User: The target is a Tubby C-terminal domain-containing protein from Bacillales.

Target sequence: MQKYTYSPPKVKASTKLVPVIDGQNRAVCSFKRVYNHFFERLADSLLGFDYVVQLDVLSSDGRLRFRGKKLPRWGRTQYEITDCSSNETYRITYKSWQAVAPEFRITSNSGEYSVKKEPMGWAAFYDQGVEAARWKMKTTEMFKTYLEIDDHCPIQEPAFFVCLFQCLFYIGK

Starting minibinder: GWEKETEDEAKDLMEEAKGYDKEEVRQVIEMLKEILLKMVKENGGPDEESKIRLFLIRVLLAKLEQ

Expert: Every structure and effect described here comes from computational prediction, with no binding measurements behind it.

User: What does I35V+L56R do to the predicted strength of the complex?

Expert: It weakens it greatly. Binder V35 still rests against target L47, while R56 keeps the contact with target L46 and adds a hydrogen bond to the backbone of target S45. A smaller side chain and a new charge may suit these leucines poorly, but the contacts don't settle the cause.

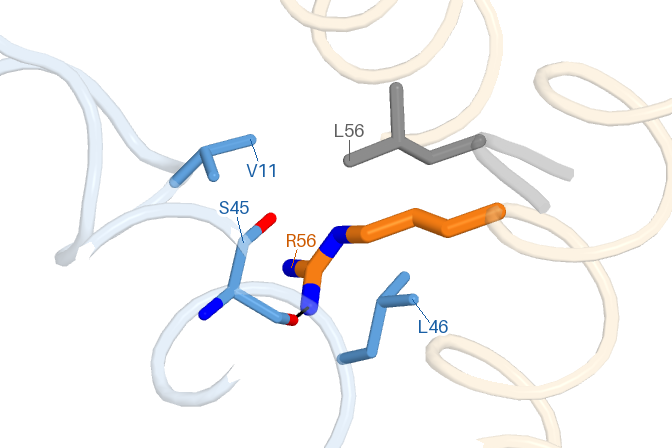
L56R beside target V11, S45 and L46, with the old side chain gray, the new one orange and target residues blue. Here and below, any dashes link polar atoms that lie close in one sampled model; only those that persist from model to model count as bonds in the text.

User: Is D8N+E9Q likely to make the binder stickier toward the target?

Expert: No, likely far less sticky. Binder D8 only grazes target K16, but E9 has a hydrogen bond to target S14 and a salt bridge to target R41. Neutral Q9 loses both and retains only target V11, which suggests that the acid matters.

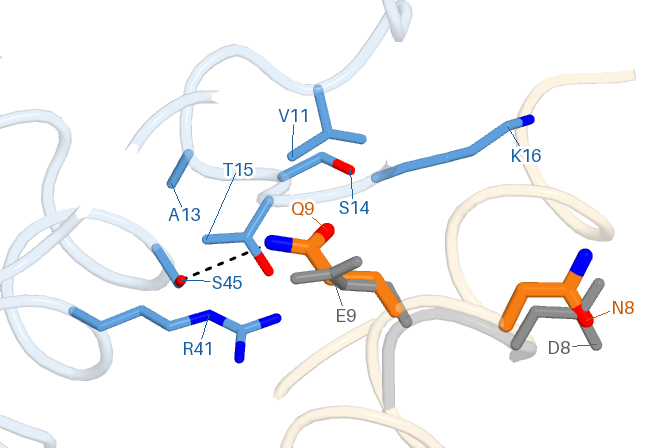
E9Q and D8N with target V11, S14, K16 and R41.

User: If we make L13E+L56Y, do we lose predicted affinity?

Expert: Yes, it falls sharply. Binder position 13 trades packing on target R41 for contact with F38 and L42 and hydrogen bonds to S45 and the L42 backbone. Binder Y56 touches target S45 as well as L46, but binder D12 loses its salt bridge to target R41. Burying an acid among nonpolar residues may cost more than the new bonds repay.

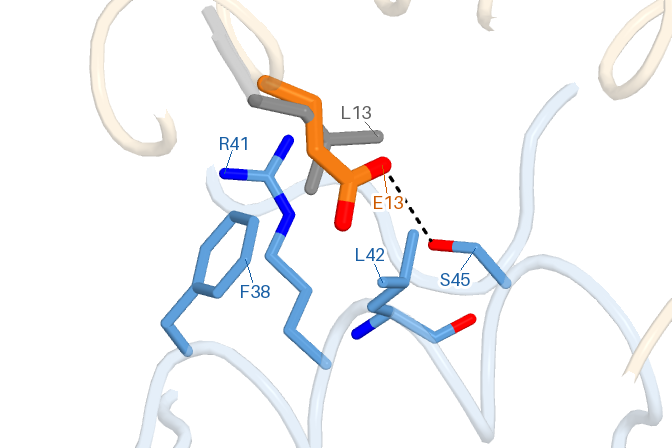
L13E among target F38, R41, L42 and S45.

User: How does G19A+M39Q affect the modelled strength of the complex?

Expert: Hardly at all, so the starting design remains the current lead. Binder position 19 has no lasting target contact either way. Binder Q39 gives up methionine's packing on target F49 and just brushes L47, so that packing appears dispensable here.

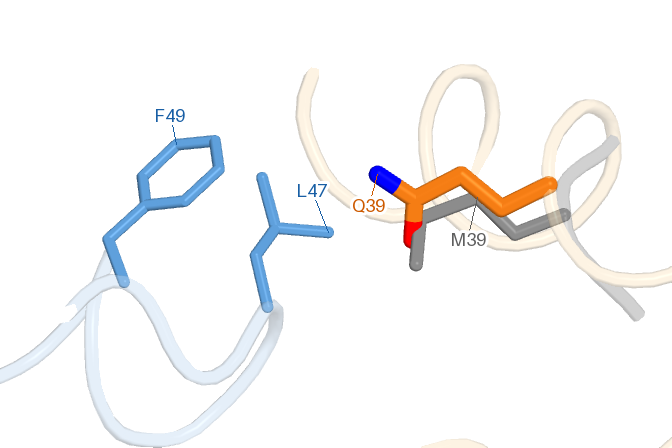
M39Q near target L47 and F49.

User: Should K33H+R53Q make the binder stickier?

Expert: No, binding is likely unchanged, and neither substitution is kept. Binder position 33 stays clear of the target, and Q53 lies against target L46 and L47 as arginine does. The positive charge at 53 seems unnecessary in this pose.

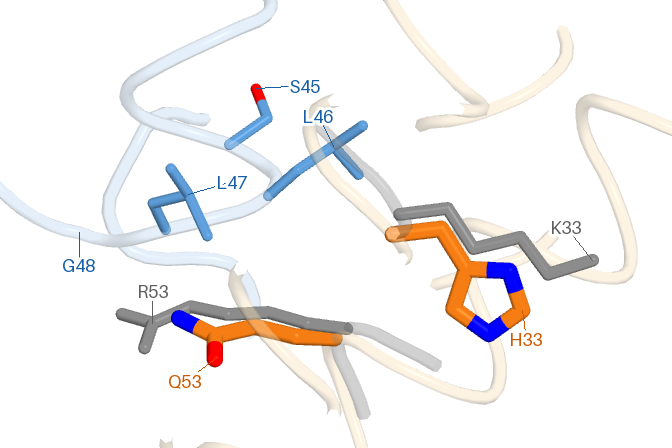
R53Q and K33H with target S45 through G48.

User: Do we lose predicted affinity with E5K+I29K?

Expert: Yes, a great deal, and no reliable bound arrangement emerges. In the current lead, binder E5 contacts target P9 and K10 and hydrogen-bonds to the K10 backbone, while I29 sits on target L42 and L46. Lysines could bring repulsion at the first site and bury a charge at the second.

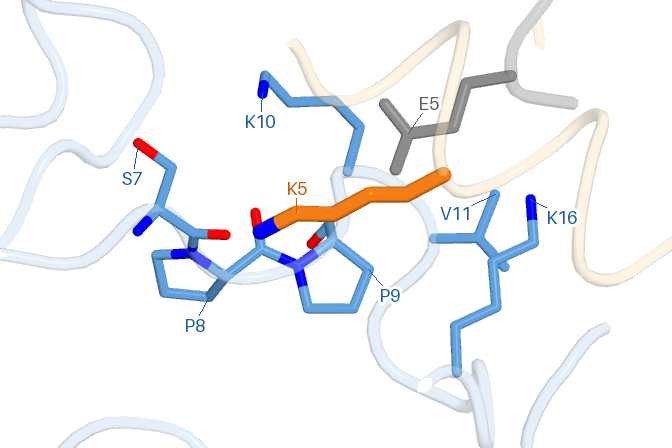
E5K overlaid on the earlier pose, near target P9, K10 and K16.

User: What does I29V+R53Q do to the computed strength of the complex?

Expert: Nothing notable, and the current lead stays. Binder V29 still reaches target L42 and L46, and Q53 again covers target L46 and L47. Valine is smaller than isoleucine but equally branched and nonpolar, which probably suffices.

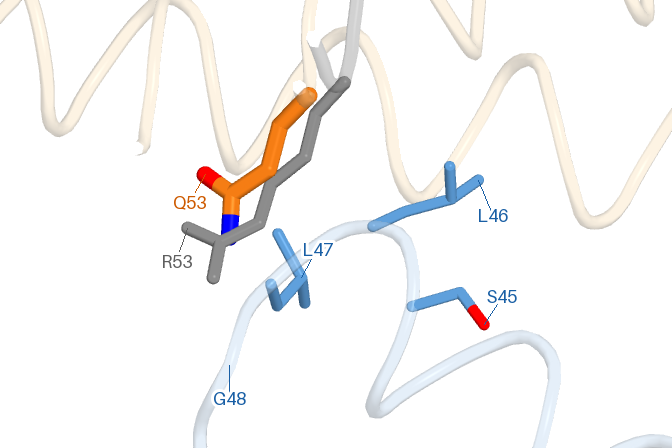
R53Q beside target S45, L46, L47 and G48.

User: Is E16M+V28T+R53M likely to make the binder stickier?

Expert: No, likely much less sticky, with no trustworthy pose. Methionine cannot reproduce the salt bridge from binder E16 to target R41, and threonine adds a hydroxyl where binder V28 meets target F39. Those seem likelier causes than R53M, since position 53 has tolerated losing its charge.

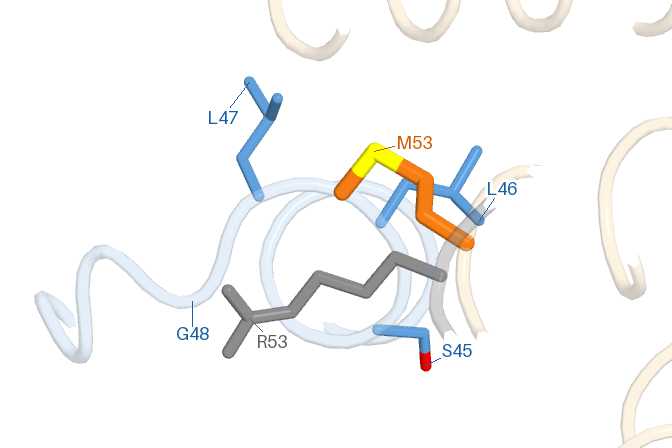
R53M overlaid on the earlier pose, with target S45 through G48.

User: If we make D12S+I52M+I57A, does predicted affinity drop?

Expert: No, it rises, and this variant becomes the current lead. Binder S12 replaces a salt bridge to target R41 with a hydrogen bond. Binder M52, like the isoleucine, only skims target V11, and A57 gives up most of the packing on target L46. These contacts don't explain the gain, and no single substitution can be credited.

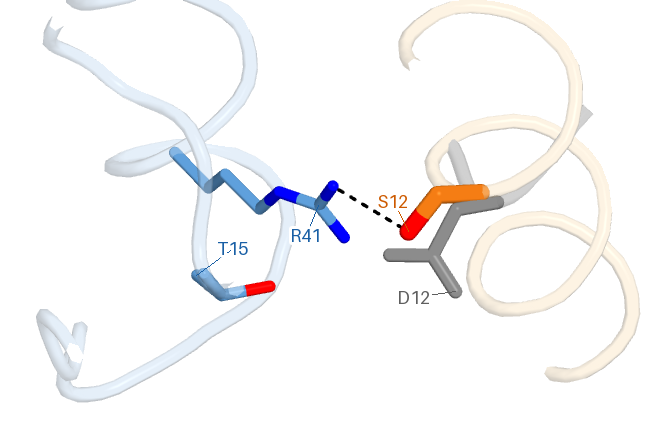
D12S with target T15 and R41.

User: What is E9D+A17I expected to do to the strength of the complex?

Expert: Weaken it. Binder D9 keeps target V11 and the salt bridge to R41 but loses target S14, suggesting that glutamate's extra length is useful. Binder I17 still meets target F38, though its bulk could contribute, as binder E24 loses touch with target F39.

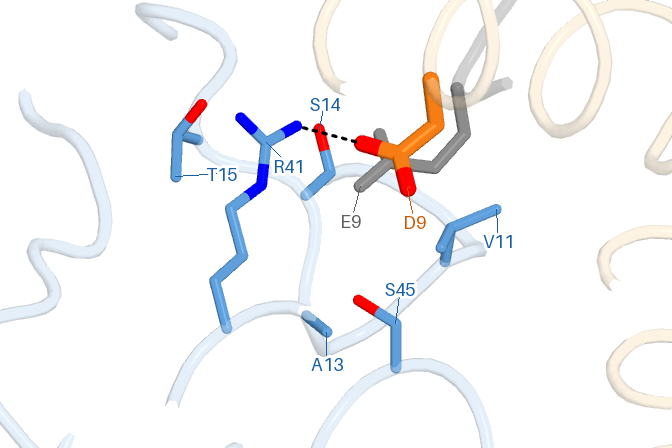
E9D with target V11, S14 and R41.

User: Would E9F+E16D+L56F be likely to make the binder stickier?

Expert: No, likely far less sticky. Binder F9 spreads over target V11, A13, S14 and S45 but forfeits the bonds to S14 and R41. Binder D16 preserves its links to target F38 and R41, while F56 loosens from target S45 and L46. Nonpolar bulk at 9 appears a poor replacement for the acid.

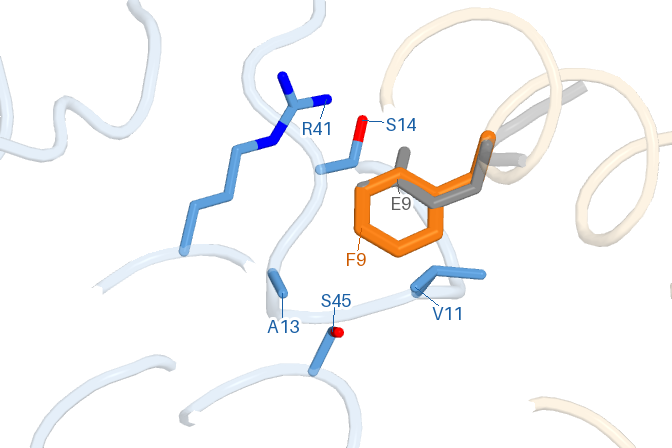
E9F among target V11, A13, S14, R41 and S45.

User: Does I29L+L36F+R53W cost us predicted affinity?

Expert: Yes, heavily, and the binder's placement becomes uncertain. In the current lead, binder I29 rests on target L42, L36 grazes target L46 and L47, and R53 packs against those two and hydrogen-bonds to the L47 backbone. The added aromatic rings may crowd this patch.

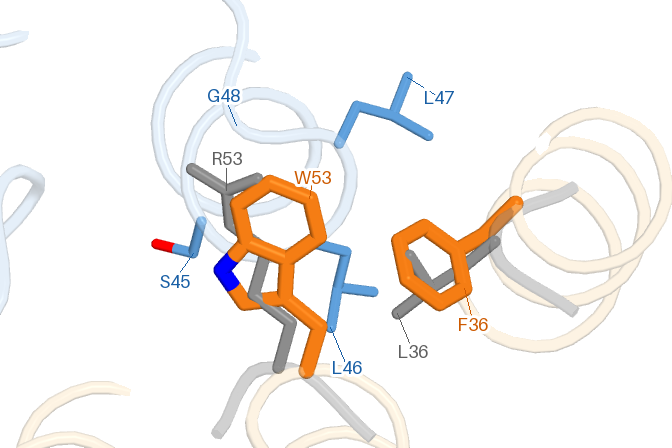
R53W and L36F near target S45 through G48.

User: What does E5N+S12Q+M39V do to the modelled complex?

Expert: It weakens it substantially. Binder N5 almost lets go of target K10, and V39 no longer reaches target F49. Binder Q12 keeps the hydrogen bond to target R41 and adds contact with K16. Since F49 was released harmlessly before, losing the acid at 5 is a plausible cause, though not an isolated one.

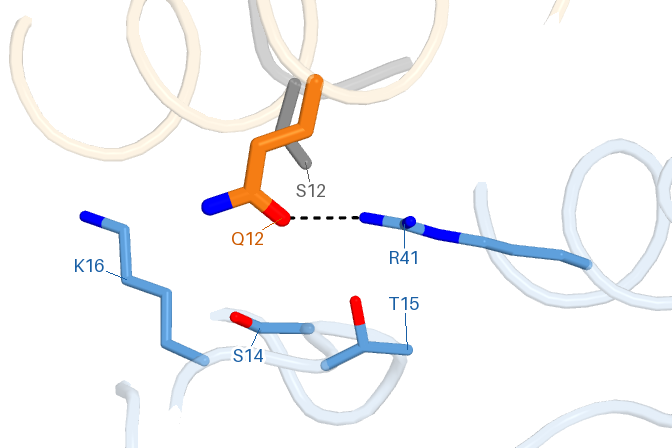
S12Q with target S14, T15, K16 and R41.

User: Is E9W+E16M+R53I likely to give a stickier binder?

Expert: No, likely a much less sticky one, without a dependable pose. Both binder glutamates that pair with target R41 are gone, and isoleucine at 53 cannot donate arginine's hydrogen bond to the target L47 backbone. Leaving R41 without acidic partners probably hurts.

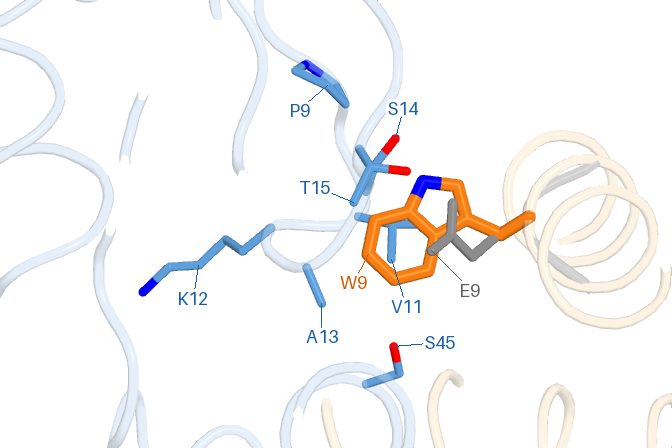
E9W overlaid on the earlier pose, near target V11, A13, S14 and S45.

User: If we make E16T+V25S+R53Q, do we lose computed affinity?

Expert: Yes, it drops steeply. Binder T16 still touches target F38 but offers R41 a hydrogen bond in place of a salt bridge. Binder S25 withdraws from target F38 and F39, and Q53 keeps target L46 but loses L47. R53Q was tolerated in the starting design, so the other two look more suspect.

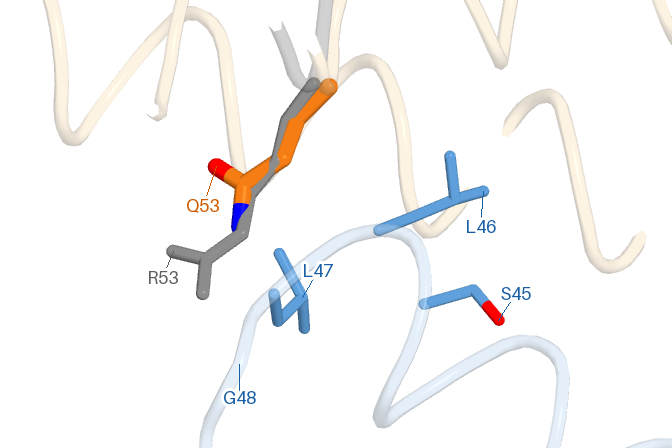
R53Q with target S45, L46, L47 and G48.

User: What does V25S+L60K do to the predicted strength of the complex?

Expert: It weakens it severely, leaving no credible docking position. Serine removes the nonpolar cover that binder V25 gives target F38 and F39, and lysine puts a charge where binder L60 brushes target L42. Both variants with V25S fare badly, hinting that these rings favor a hydrophobic neighbor.

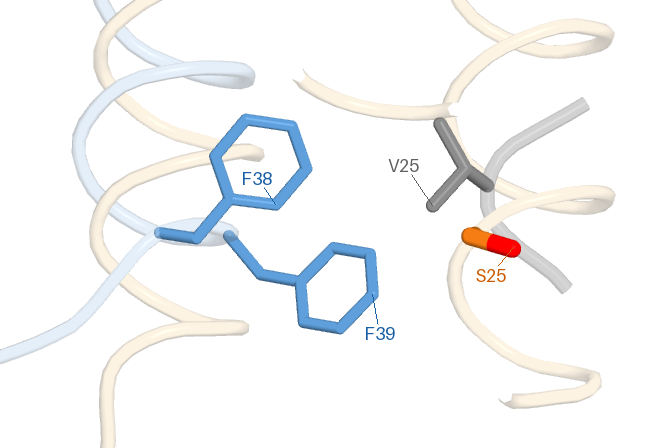
V25S overlaid on the earlier pose, beside target F38 and F39.

User: Is T6V+A57R likely to make the binder stickier?

Expert: Yes, likely far stickier, and it becomes the current lead. Binder V6 settles onto target V11, which threonine only grazes. Binder R57 reaches across target L46 and L47, probably using its long hydrocarbon stem, despite the like charge of target K12 nearby.

The pose also shifts. Binder R53 leaves those leucines for target K12, F143 and Y170, binder W2 and E49 meet target M142 and M137 respectively, and binder E5 forms a salt bridge with target K16. The broader interface may explain the gain, but the share of each substitution is unknown.

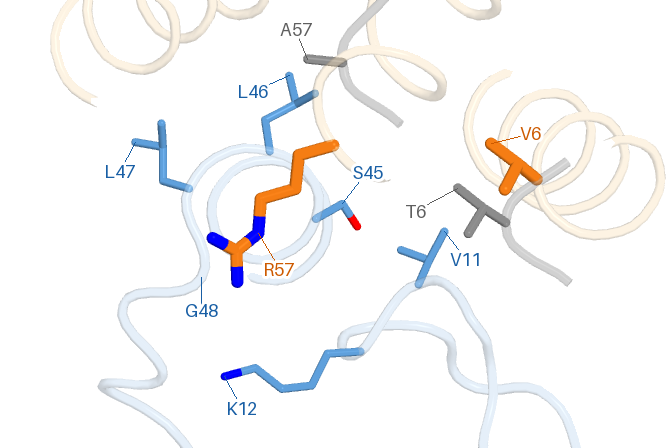
A57R and T6V with target V11, K12, L46 and L47, the old binder overlaid on the new pose.

User: With E9K+E48Y+R53Q, do we lose predicted affinity?

Expert: Yes, it plunges, and the pose cannot be trusted. Lysine reverses the charge of binder E9, the partner of target R41, while binder E48 only skirts target T139 and T140. Binder R53 now hydrogen-bonds to target Y170, so its earlier tolerance of glutamine may no longer hold.

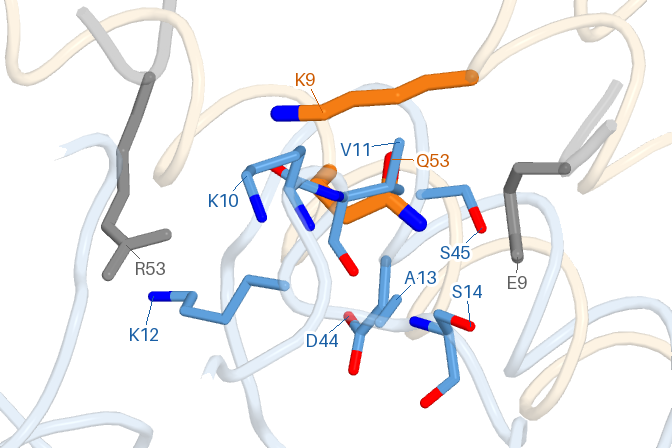
E9K overlaid on the earlier pose, near target V11, K12, S14 and S45.

User: Which design comes out best overall?

Expert: The one carrying T6V+D12S+I52M+I57R, predicted to bind far better than the start, with a confidently modelled interface.

Its sequence: GWEKEVEDEAKSLMEEAKGYDKEEVRQVIEMLKEILLKMVKENGGPDEESKMRLFLRRVLLAKLEQ

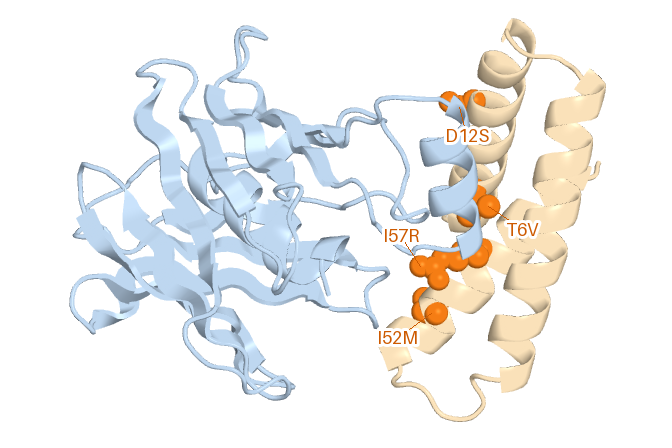
The whole final complex, with the target pale blue, the binder pale orange and side chains that differ from the start as orange spheres.

User: What does this target want from a binder?

Expert: The predictions favor acids facing its basic residues: binder E9 and E16 at target R41, and binder E5 at target K10 and K16. Glutamate at 9 also reaches target S14, and serine at 12 is enough to hydrogen-bond to R41. Every variant replacing E5, E9 or E16 fares worse, though always alongside other substitutions.

They also favor nonpolar cover for the target helix. Binder A17, Y20, V25 and V28 meet target F38 or F39, while binder L13, I29, L32, I35, L60 and L64 line the stretch from L42 to L47. Valine at 6 suits target V11, and a long arginine at 57 lies over target L46 and L47. In the shifted pose, binder W2, M52 and L56 add packing around target M142 and F143, and R53 bonds to target Y170.

The predictions argue against removing or reversing those acids, putting polar or charged groups at 13, 25, 28 or 29, replacing L56, and crowding the target's leucines with aromatic rings.